The site on this archaeal secondary thiamine-phosphate synthase enzyme poses a problem of mixed chemistry. It offers strand backbone that needs hydrogen-bond partners, a spread of aliphatic side chains that need shielding from water, and a charged arginine on a nearby loop. A 94-residue minibinder has to meet these demands with one compact fold.

Target sequence: MNLNIETSRRIELIDITSEVKEEVRISGVREGVCIISTRHTTAGIIVNENENGLREDILNMLERLVPQGAGYRHDRIDNNADSHLKAILLGSSEALPIVKGELELGTWQSIFFAEMDGPRKKEEIKKCEKILKGCPEILPERIFQPY

Starting binder: MKISKDTLKVVDTVARYLIANGARITDVRFSNEKNGSSIDIEPEEGQSIQYATIEYEDEDGQPYDAYLQVPVDDDDGDPDIDVIIAPAEIRRRN

In silico complex, binder last:
């Protein structure tokens, strides 16, 4: 599944929740799992609250833990060692259930693409589009239910 | 067969959900061949499908199969952002 994502700052969080939800809706999958991942070694995927102060706190924390230009050996080749280390702290993927055709997110959960080495040209989330070819002869039971 | 990280992640996600809701997992199987799912998915160009089946009993001891189908990219080296949607189908065992 391909999504266009533009980044304008060196480190930033981009909310991709609406885009991922739309892809789940288009897929027609009622029950399953959605995996969101990046193969960029200087980017991450996280799930957390989309609140302006918290987004700033996250980025400030990452900079305090892994300051840019703190004498890293990788900076001898590329000037982005901190970007790699920040991405390691965040992780590269999230897996979320699909229930009743919808992505299972808590009320306060958003999905972020975490850019650690921007600005970057439009990022495309590679599309793993699925097309349901047959009519189910028996409707599947739901495997994810709120309790 | 070589089980992809995405396939393992899908199985882990479903299994954890089932256990949290009182299920007892009795078996997990992987295959490159279609399992018992009644839903057919067509992979995109450059993808294959990995199949997984989770056998379980619900909290009342009723047996079920969860049929999973996971799109997997054939090319492992392209650093892109991926959104993978893996359908699951639950079927009560007779």
């Amino acid at each position: 599944m391909n999504l266009n994502i533009e980044t304008s700052r060196r480190i930033e969080l981009i909310d991709i929740t609406s885009e991922v939800k739309e892809e789940v809706r288009i897929s027609g999958v009622r029950e399953g799992v959605c995996i969101i991942s990046t193969r960029h070694t200087t980017a991450g995927i996280i799930v957390n609250e989309n609140e302006n102060g918290l987004r700033e706190d996250i980025l400030n924390m990452l900079e305090r833990l892994v300051p840019q230009g703190a004498g890293y050996r990788h900076d001898r080749i590329d000037n982005n060692a901190d970007s790699h280390l920040k991405a390691i702290l965040l992780g590269s993927s999230e897996a979320l259930p699909i229930v009743k055709g919808e992505l299972e997110l808590g009320t306060w959960q958003s999905i972020f693409f975490a850019e650690m080495d921007g600005p970057r040209k439009k990022e495309e989330i590679k599309k793993c589009e699925k097309i349901l070819k047959g009519c189910p002869e028996i409707l599947p039971e739901r495997i994810f239910q709120p309790y | 067969m070589k089980i992809s990280k995405d396939t393992l992640k899908v199985v882990d996600t479903v299994a954890r959900y089932l256990i949290a809701n009182g299920a007892r997992i009795t078996d997990v199987r992987f295959s490159n061949e279609k399992n018992g799912s009644s839903i057919d998915i067509e992979p995109e160009e450059g993808q294959s499908i990995q199949y997984a089946t989770i056998e379980y009993e619900d909290e009342d001891g009723q047996p079920y199969d969860a049929y999973l189908q996971v799109p997997v990219d054939d090319d492992d080296g392209d650093p892109d952002i991926d959104v993978i949607i893996a359908p699951a189908e639950i079927r009560r065992r007779n």

Every structure here is modeled, and every verdict on binding is a prediction drawn from the modeled interface, not a measurement.

At the start, the binder's fourth strand pairs with the target's backbone from Glu31 to Ser37, and its first helix rests against target Val33 and Ile35. Each step makes one or two replacements in the template, meaning the best binder so far, and is compared with it.

## Step 1: A86I

Binder Ala86, in the fourth strand, shares a backbone hydrogen bond with target Val33. With isoleucine here, predicted affinity is far lower, and the starting design remains the template. The variant finds no reliable binding arrangement, so there are no contacts to read. A branched side chain may be too bulky where the strands meet.

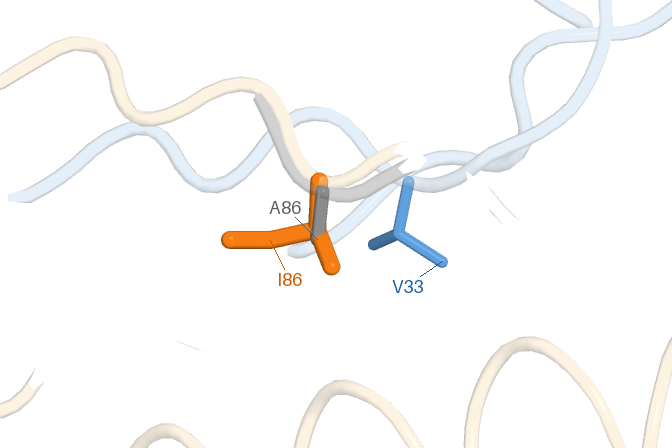
A86I beside target Val33, with the old side chain in gray, the new one in orange and the target in blue. The close-ups each come from a single predicted structure, whose polar contacts are dashed; the text goes by what most predictions agree on, which may be fewer bonds.

## Step 2: I84Y

Two places earlier on that strand, binder Ile84 pairs its backbone with target Ile35. The calculation strongly disfavors tyrosine, and the template stands. No trustworthy complex emerges; one possibility is that the large ring obstructs strand pairing.

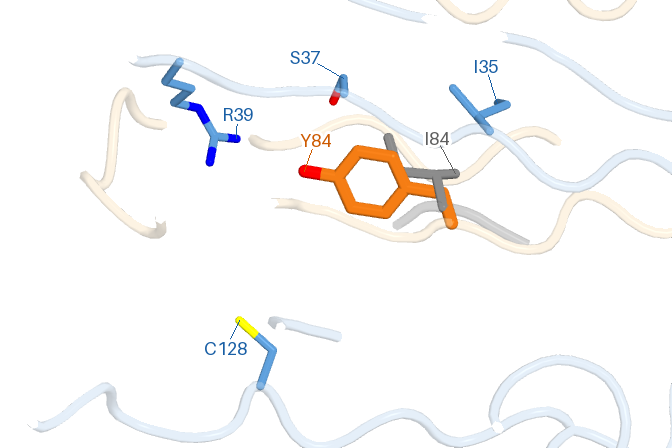
I84Y with target Ile35, Ser37, Arg39 and Cys128.

## Step 3: A86K

Lysine puts a long, charged chain in place of binder Ala86, the backbone partner of target Val33. This replacement is predicted to be severely damaging and is dropped. The binder again lacks a dependable placement. Since flexible lysine fares like hydrophobic isoleucine, size seems the likelier shared problem.

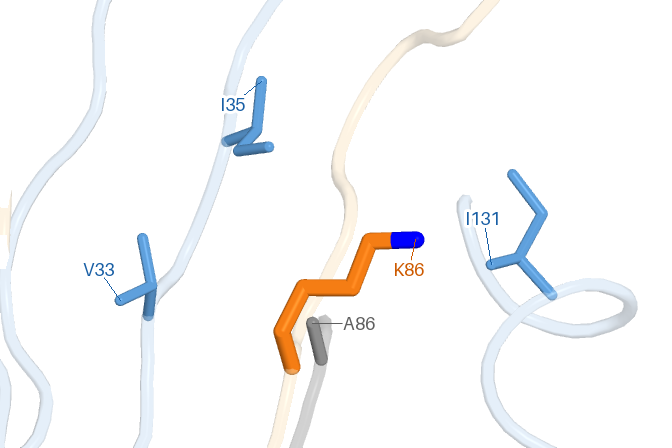
A86K with target Val33, Ile35 and Ile131.

## Step 4: D6S

Binder Asp6 sits in the first helix and leans against target Ile35. Serine is predicted to be tolerated, with no real gain, so the template keeps aspartate. The shorter side chain only grazes Ile35, which suggests that neither this contact nor the negative charge contributes much.

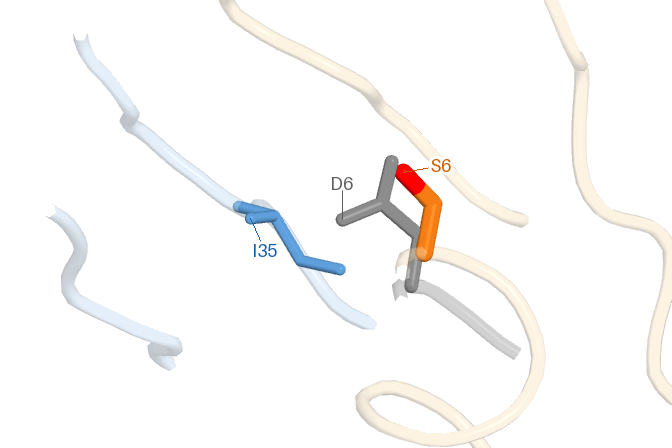
D6S beside target Ile35.

## Step 5: D82R and V83I

Binder Asp82 pairs its backbone with target Ser37 and forms a salt bridge with target Arg39, while its neighbor Val83 lies against target Met1, Leu3 and Val20. The double variant is expected to be a much stronger binder and becomes the template.

Arg82 keeps the backbone bond and rests against Arg39 despite their like charges. Ile83 contacts target Val20 and Glu23, and binder Pro79 now reaches target His40. The extra carbon of isoleucine may fill space better, or the long stem of arginine may add packing, but the two effects cannot be separated.

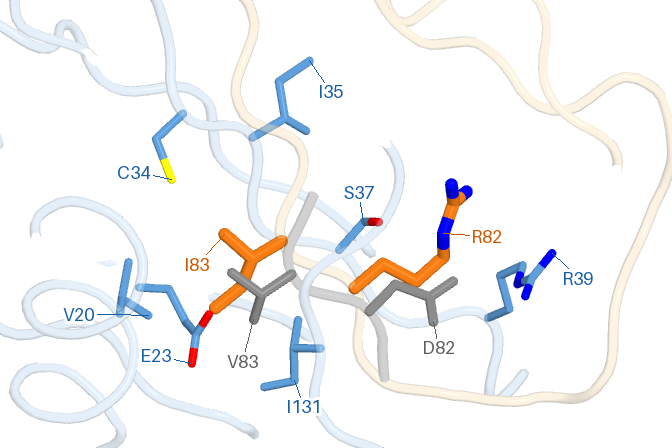
D82R and V83I with target residues including Val20, Glu23, Ser37 and Arg39.

## Step 6: I85V

Binder Ile85 nestles among target Glu23, Val24, Ser27 and Val29, at the end of a helix. Predicted affinity is about level with valine, and Ile85 stays. Valine gives up Glu23 but holds the other three, which apparently suffices. The binder also shifts, and its Asp76 takes over from Asp73 as the salt-bridge partner of target Arg39.

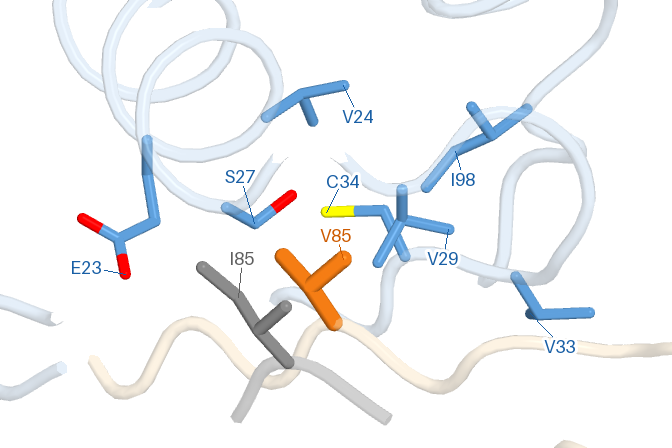
I85V with target residues including Glu23, Val24, Ser27 and Val29.

## Step 7: I85Y

Tyrosine now replaces the same isoleucine amid target Glu23, Val24, Ser27 and Val29. The change is expected to reduce affinity sharply and is not kept. Tyr85 retains those neighbors, adds target Cys34, Cys128 and Ile131, and hydrogen-bonds to the Glu23 backbone, while binder Pro87 loses target Val29. The added contacts may reflect crowding in a space better suited to a compact aliphatic group.

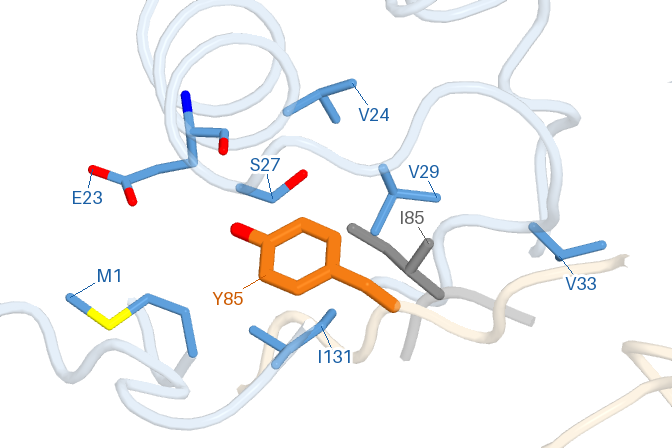
I85Y with target residues including Glu23, Val24, Ser27, Val29 and Ile131.

## Step 8: D73E and I84S

Binder Asp73, in the third strand, forms a salt bridge with target Arg39, and binder Ile84 pairs with target Ile35. The calculation neither favors nor disfavors the two replacements, leaving the template unchanged.

Glu73 has no lasting partner, whereas Ser84 preserves the backbone bond. In a shifted complex, binder Asp80 trades its backbone bond to Arg39 for bonds to target Leu3 and Asn4. Position 84 seems to work mainly through its backbone, although compensation between the replacements is possible.

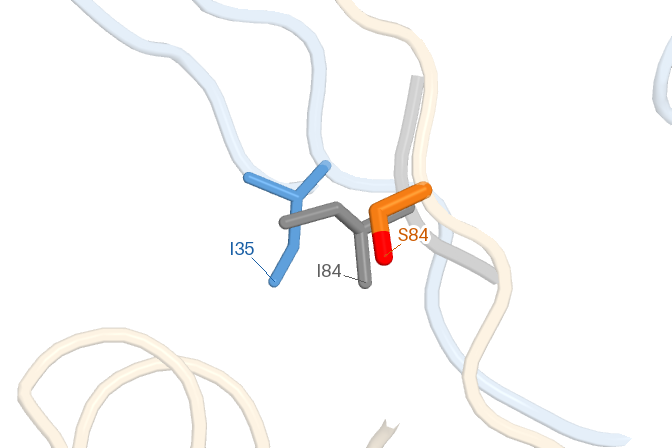
I84S beside target Ile35.

## Step 9: V10E and I84F

Binder Val10 covers target Val33 and Ile35 from the first helix, and binder Ile84 bonds to the backbone of that same Ile35. The variant is expected to be a far weaker binder and is set aside. It has no credible bound structure. Burying a carboxylate against hydrocarbon could be costly, and the ring at 84 recalls step 2, so either replacement or both may be responsible.

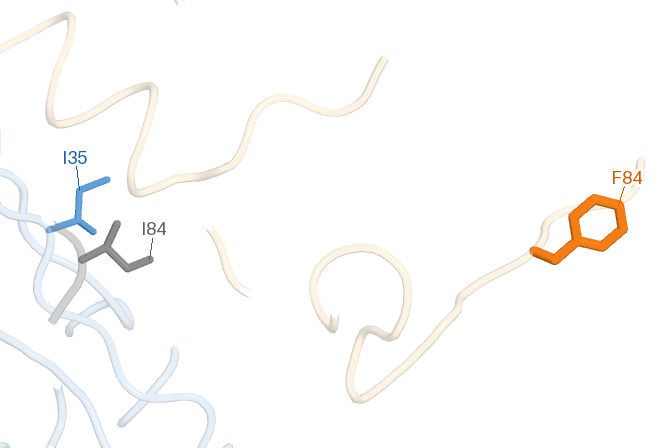
I84F beside target Ile35, with the variant laid onto the template's pose.

## Step 10: I83F

Binder Ile83 touches Val20 and Glu23 on the target helix. Phenylalanine is predicted to be highly damaging, so isoleucine remains. The ring extends to target Leu3, Ile36 and Cys128 as well, while binder Pro79 parts from target His40. The contacts alone do not explain the loss, though wedging a ring between helix and strand may strain the fit.

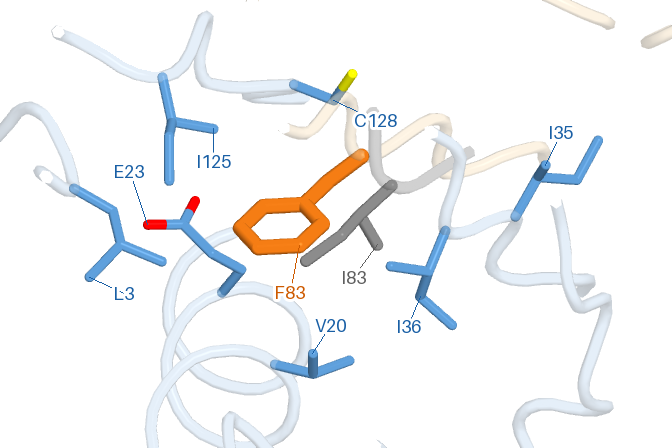
I83F with target residues including Leu3, Val20, Glu23, Ile36 and Cys128.

## Step 11: A86N

Asparagine brings a neutral amide to binder position 86, where alanine pairs with target Val33. Predicted affinity falls far below that of the template, which is retained. No convincing complex forms. Hydrophobic, charged and polar replacements now share one result, pointing to a lack of room for much beyond a methyl group.

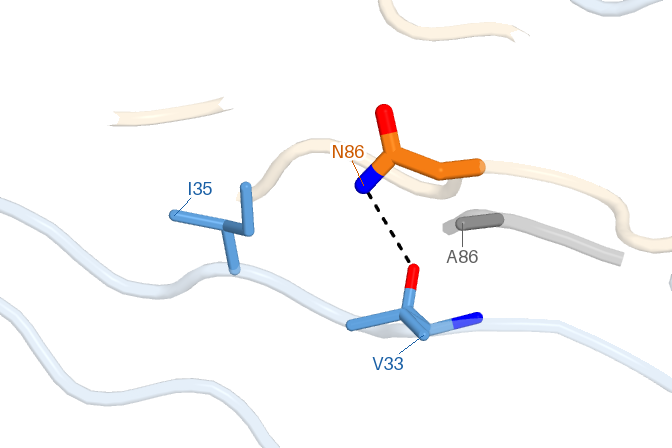
A86N with target Val33 and Ile35.

## Step 12: E42G

Binder Glu42 lies in a loop with no persistent target contact. Glycine is expected to leave affinity about the same and is not adopted. It makes no stable contact either, but the binder shifts, with its Asp76 replacing Asp73 opposite target Arg39. This end of the interface appears to allow several comparable arrangements.

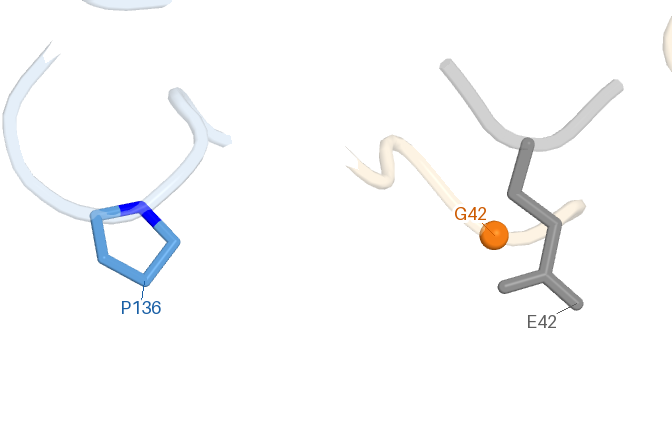
E42G with target Pro136.

## Step 13: V10F and P87V

Binder Val10 rests on target Val33 and Ile35, and binder Pro87 on target Val29. Together the replacements are predicted to be tolerated, without displacing the template. The binder sits differently, with Phe10 on target Ile35 and Ser37, and Val87 on target Ser27, Val29 and Ile98. Both remain hydrophobic, which may permit an alternative fit of similar quality.

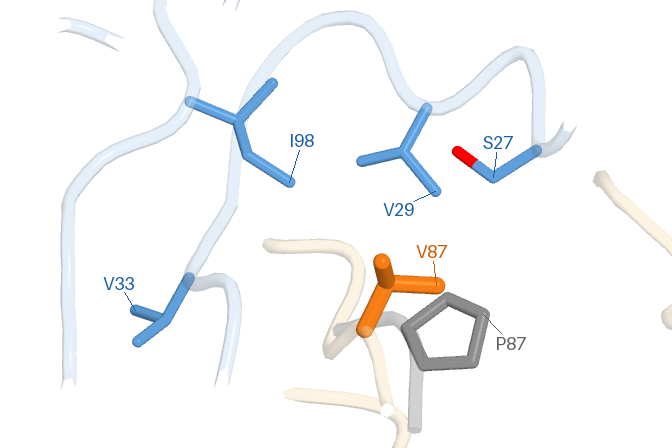
P87V with target Ser27, Val29, Val33 and Ile98, the old binder laid onto the new pose.

## Step 14: D73Y

Tyrosine replaces binder Asp73, removing the charge that pairs with target Arg39. The replacement is expected to enhance affinity, and it joins the template.

Tyr73 lies against target Met1 and Asn2 and hydrogen-bonds to the Met1 backbone. As the binder shifts, its loop residues Asp75 and Asp78 form salt bridges with Arg39, though its Asp6 leaves target Ile35. The likely benefit is a new hold on the target's N-terminus while other acids satisfy the arginine.

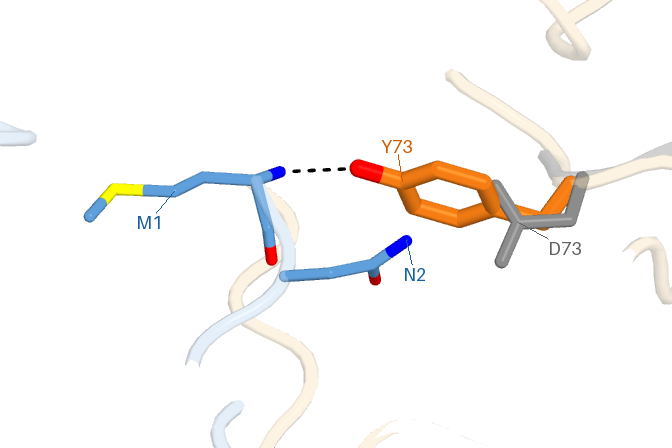
D73Y with target Met1 and Asn2, the old binder laid onto the new pose.

## Step 15: I39F and I81V

The binder's Ile39 is a loop residue without a regular target partner. Its Ile81 pairs with the backbone of target Leu3 and sits among target Leu3, Ile5, Ile16 and Phe113. Predicted affinity hardly moves, and neither replacement is carried forward. Phe39 stays unengaged and Val81 keeps all the same partners, so the missing carbon seems dispensable.

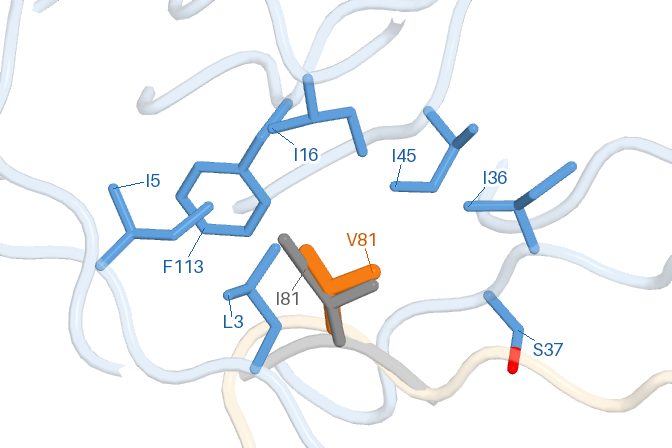
I81V with target residues including Leu3, Ile5, Ile16 and Phe113.

## Step 16: R82H and A88H

Binder Arg82 now hydrogen-bonds to target Asn2, pairs with target Ser37 and lies near target Arg39. Binder Ala88 pairs with target Glu31. The calculation disfavors the two histidines, and the template holds.

Both backbone bonds survive. His82 rests on Arg39 but loses the bond to Asn2, which binder Tyr73 picks up, and His88 presses against target Glu31 and Gly32. Shorter reach at 82 or extra bulk at 88 could account for the decline; this pair does not distinguish them.

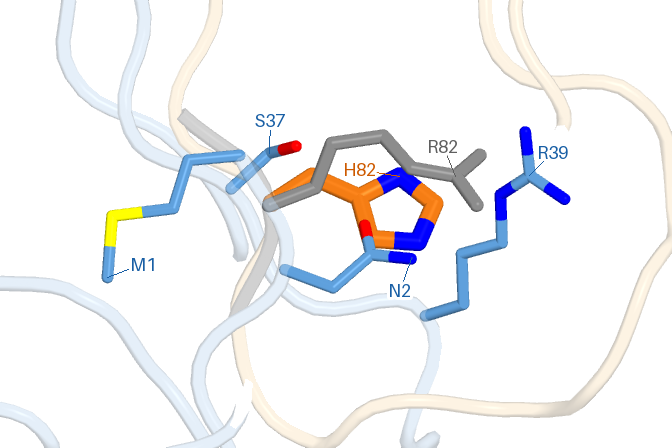
R82H with target Met1, Asn2, Ser37 and Arg39.

## Step 17: E45K and I81A

Binder Glu45, in a loop, has no consistent target contact, while binder Ile81 touches target Leu3, Ile5, Ile16 and Phe113. The variant is expected to be about as strong a binder as the template, which stays in place. Lys45 finds no lasting partner, and Ala81 loses the side-chain contacts but retains its backbone bond to Leu3. Pairing may matter more than filling here, or new contacts from binder Asp6 to target Ile35 and binder Asp80 to target Ile5 may compensate.

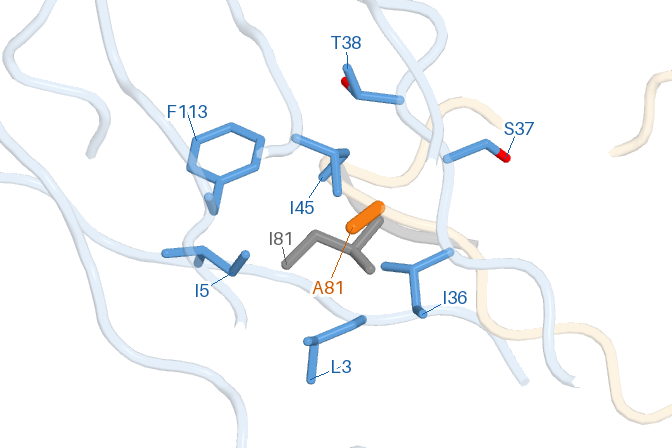
I81A with target residues including Leu3, Ile5 and Phe113.

## Step 18: V14L

Binder Val14, in the first helix, just brushes target Val33. Leucine is predicted to be advantageous and enters the template. Its own contact with Val33 remains marginal, but the binder shifts so that its Asp6 meets target Ile35 and its Lys9 and Thr13 meet target Ala95. The effect is probably indirect, through better seating of the helix.

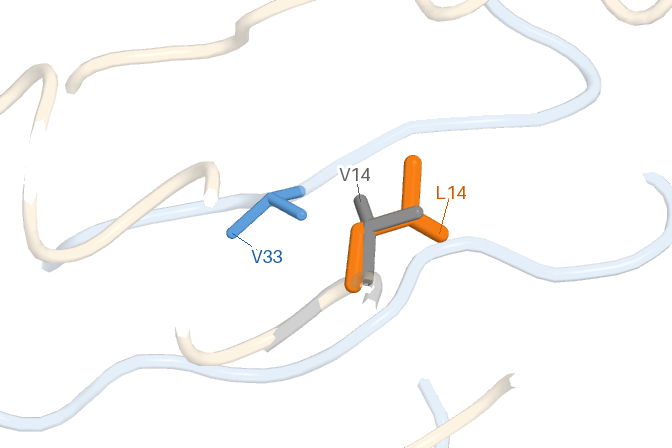
V14L beside target Val33, the old binder laid onto the new pose.

## What this target wants

The best design carries V14L, D73Y, D82R and V83I. Its interface is modeled with confidence, and its predicted affinity is much higher than that of the start.

Final binder: MKISKDTLKVVDTLARYLIANGARITDVRFSNEKNGSSIDIEPEEGQSIQYATIEYEDEDGQPYDAYLQVPVYDDDGDPDIRIIIAPAEIRRRN

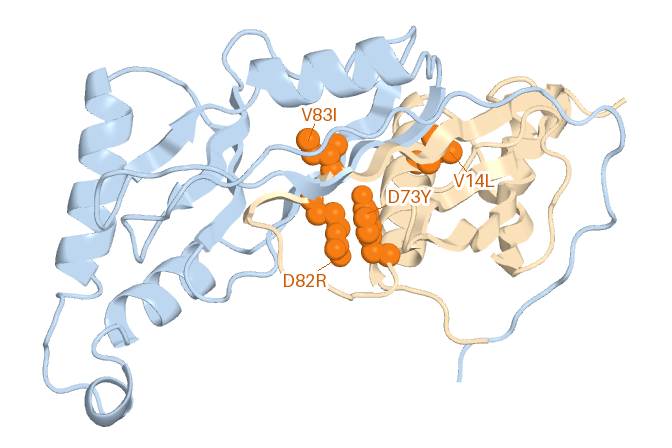
The whole final complex, with the target in pale blue, the binder in pale orange and side chains that differ from the start as orange spheres.

The predictions favor a binder built around strand pairing. Binder positions 82, 84, 86 and 88 bond to the backbones of target Ser37, Ile35, Val33 and Glu31, while positions 80, 81 and 83 pair with the target's N-terminal strand. Along this stretch they favor alanine at 86, a nonaromatic residue at 84, and compact aliphatic side chains at 83 and 85. Arg82 and Ile83 are supported as a pair, and position 81 accepts smaller side chains.

Around that strand, the calculation favors tyrosine at binder position 73 against the target's N-terminus, in a complex where acidic loop residues attend to target Arg39. In the binder's helix it favors leucine at 14, and probably a hydrophobic residue at 10 over target Ile35.

The replacements predicted to cost most are larger residues at 86 and aromatic rings at 83, 84 or 85. Glutamate at 10 and histidine at 82 or 88 are suspect, though each appears only in a double replacement. At 83 and 85, a side chain that fits the space is favored over one that touches more of the target.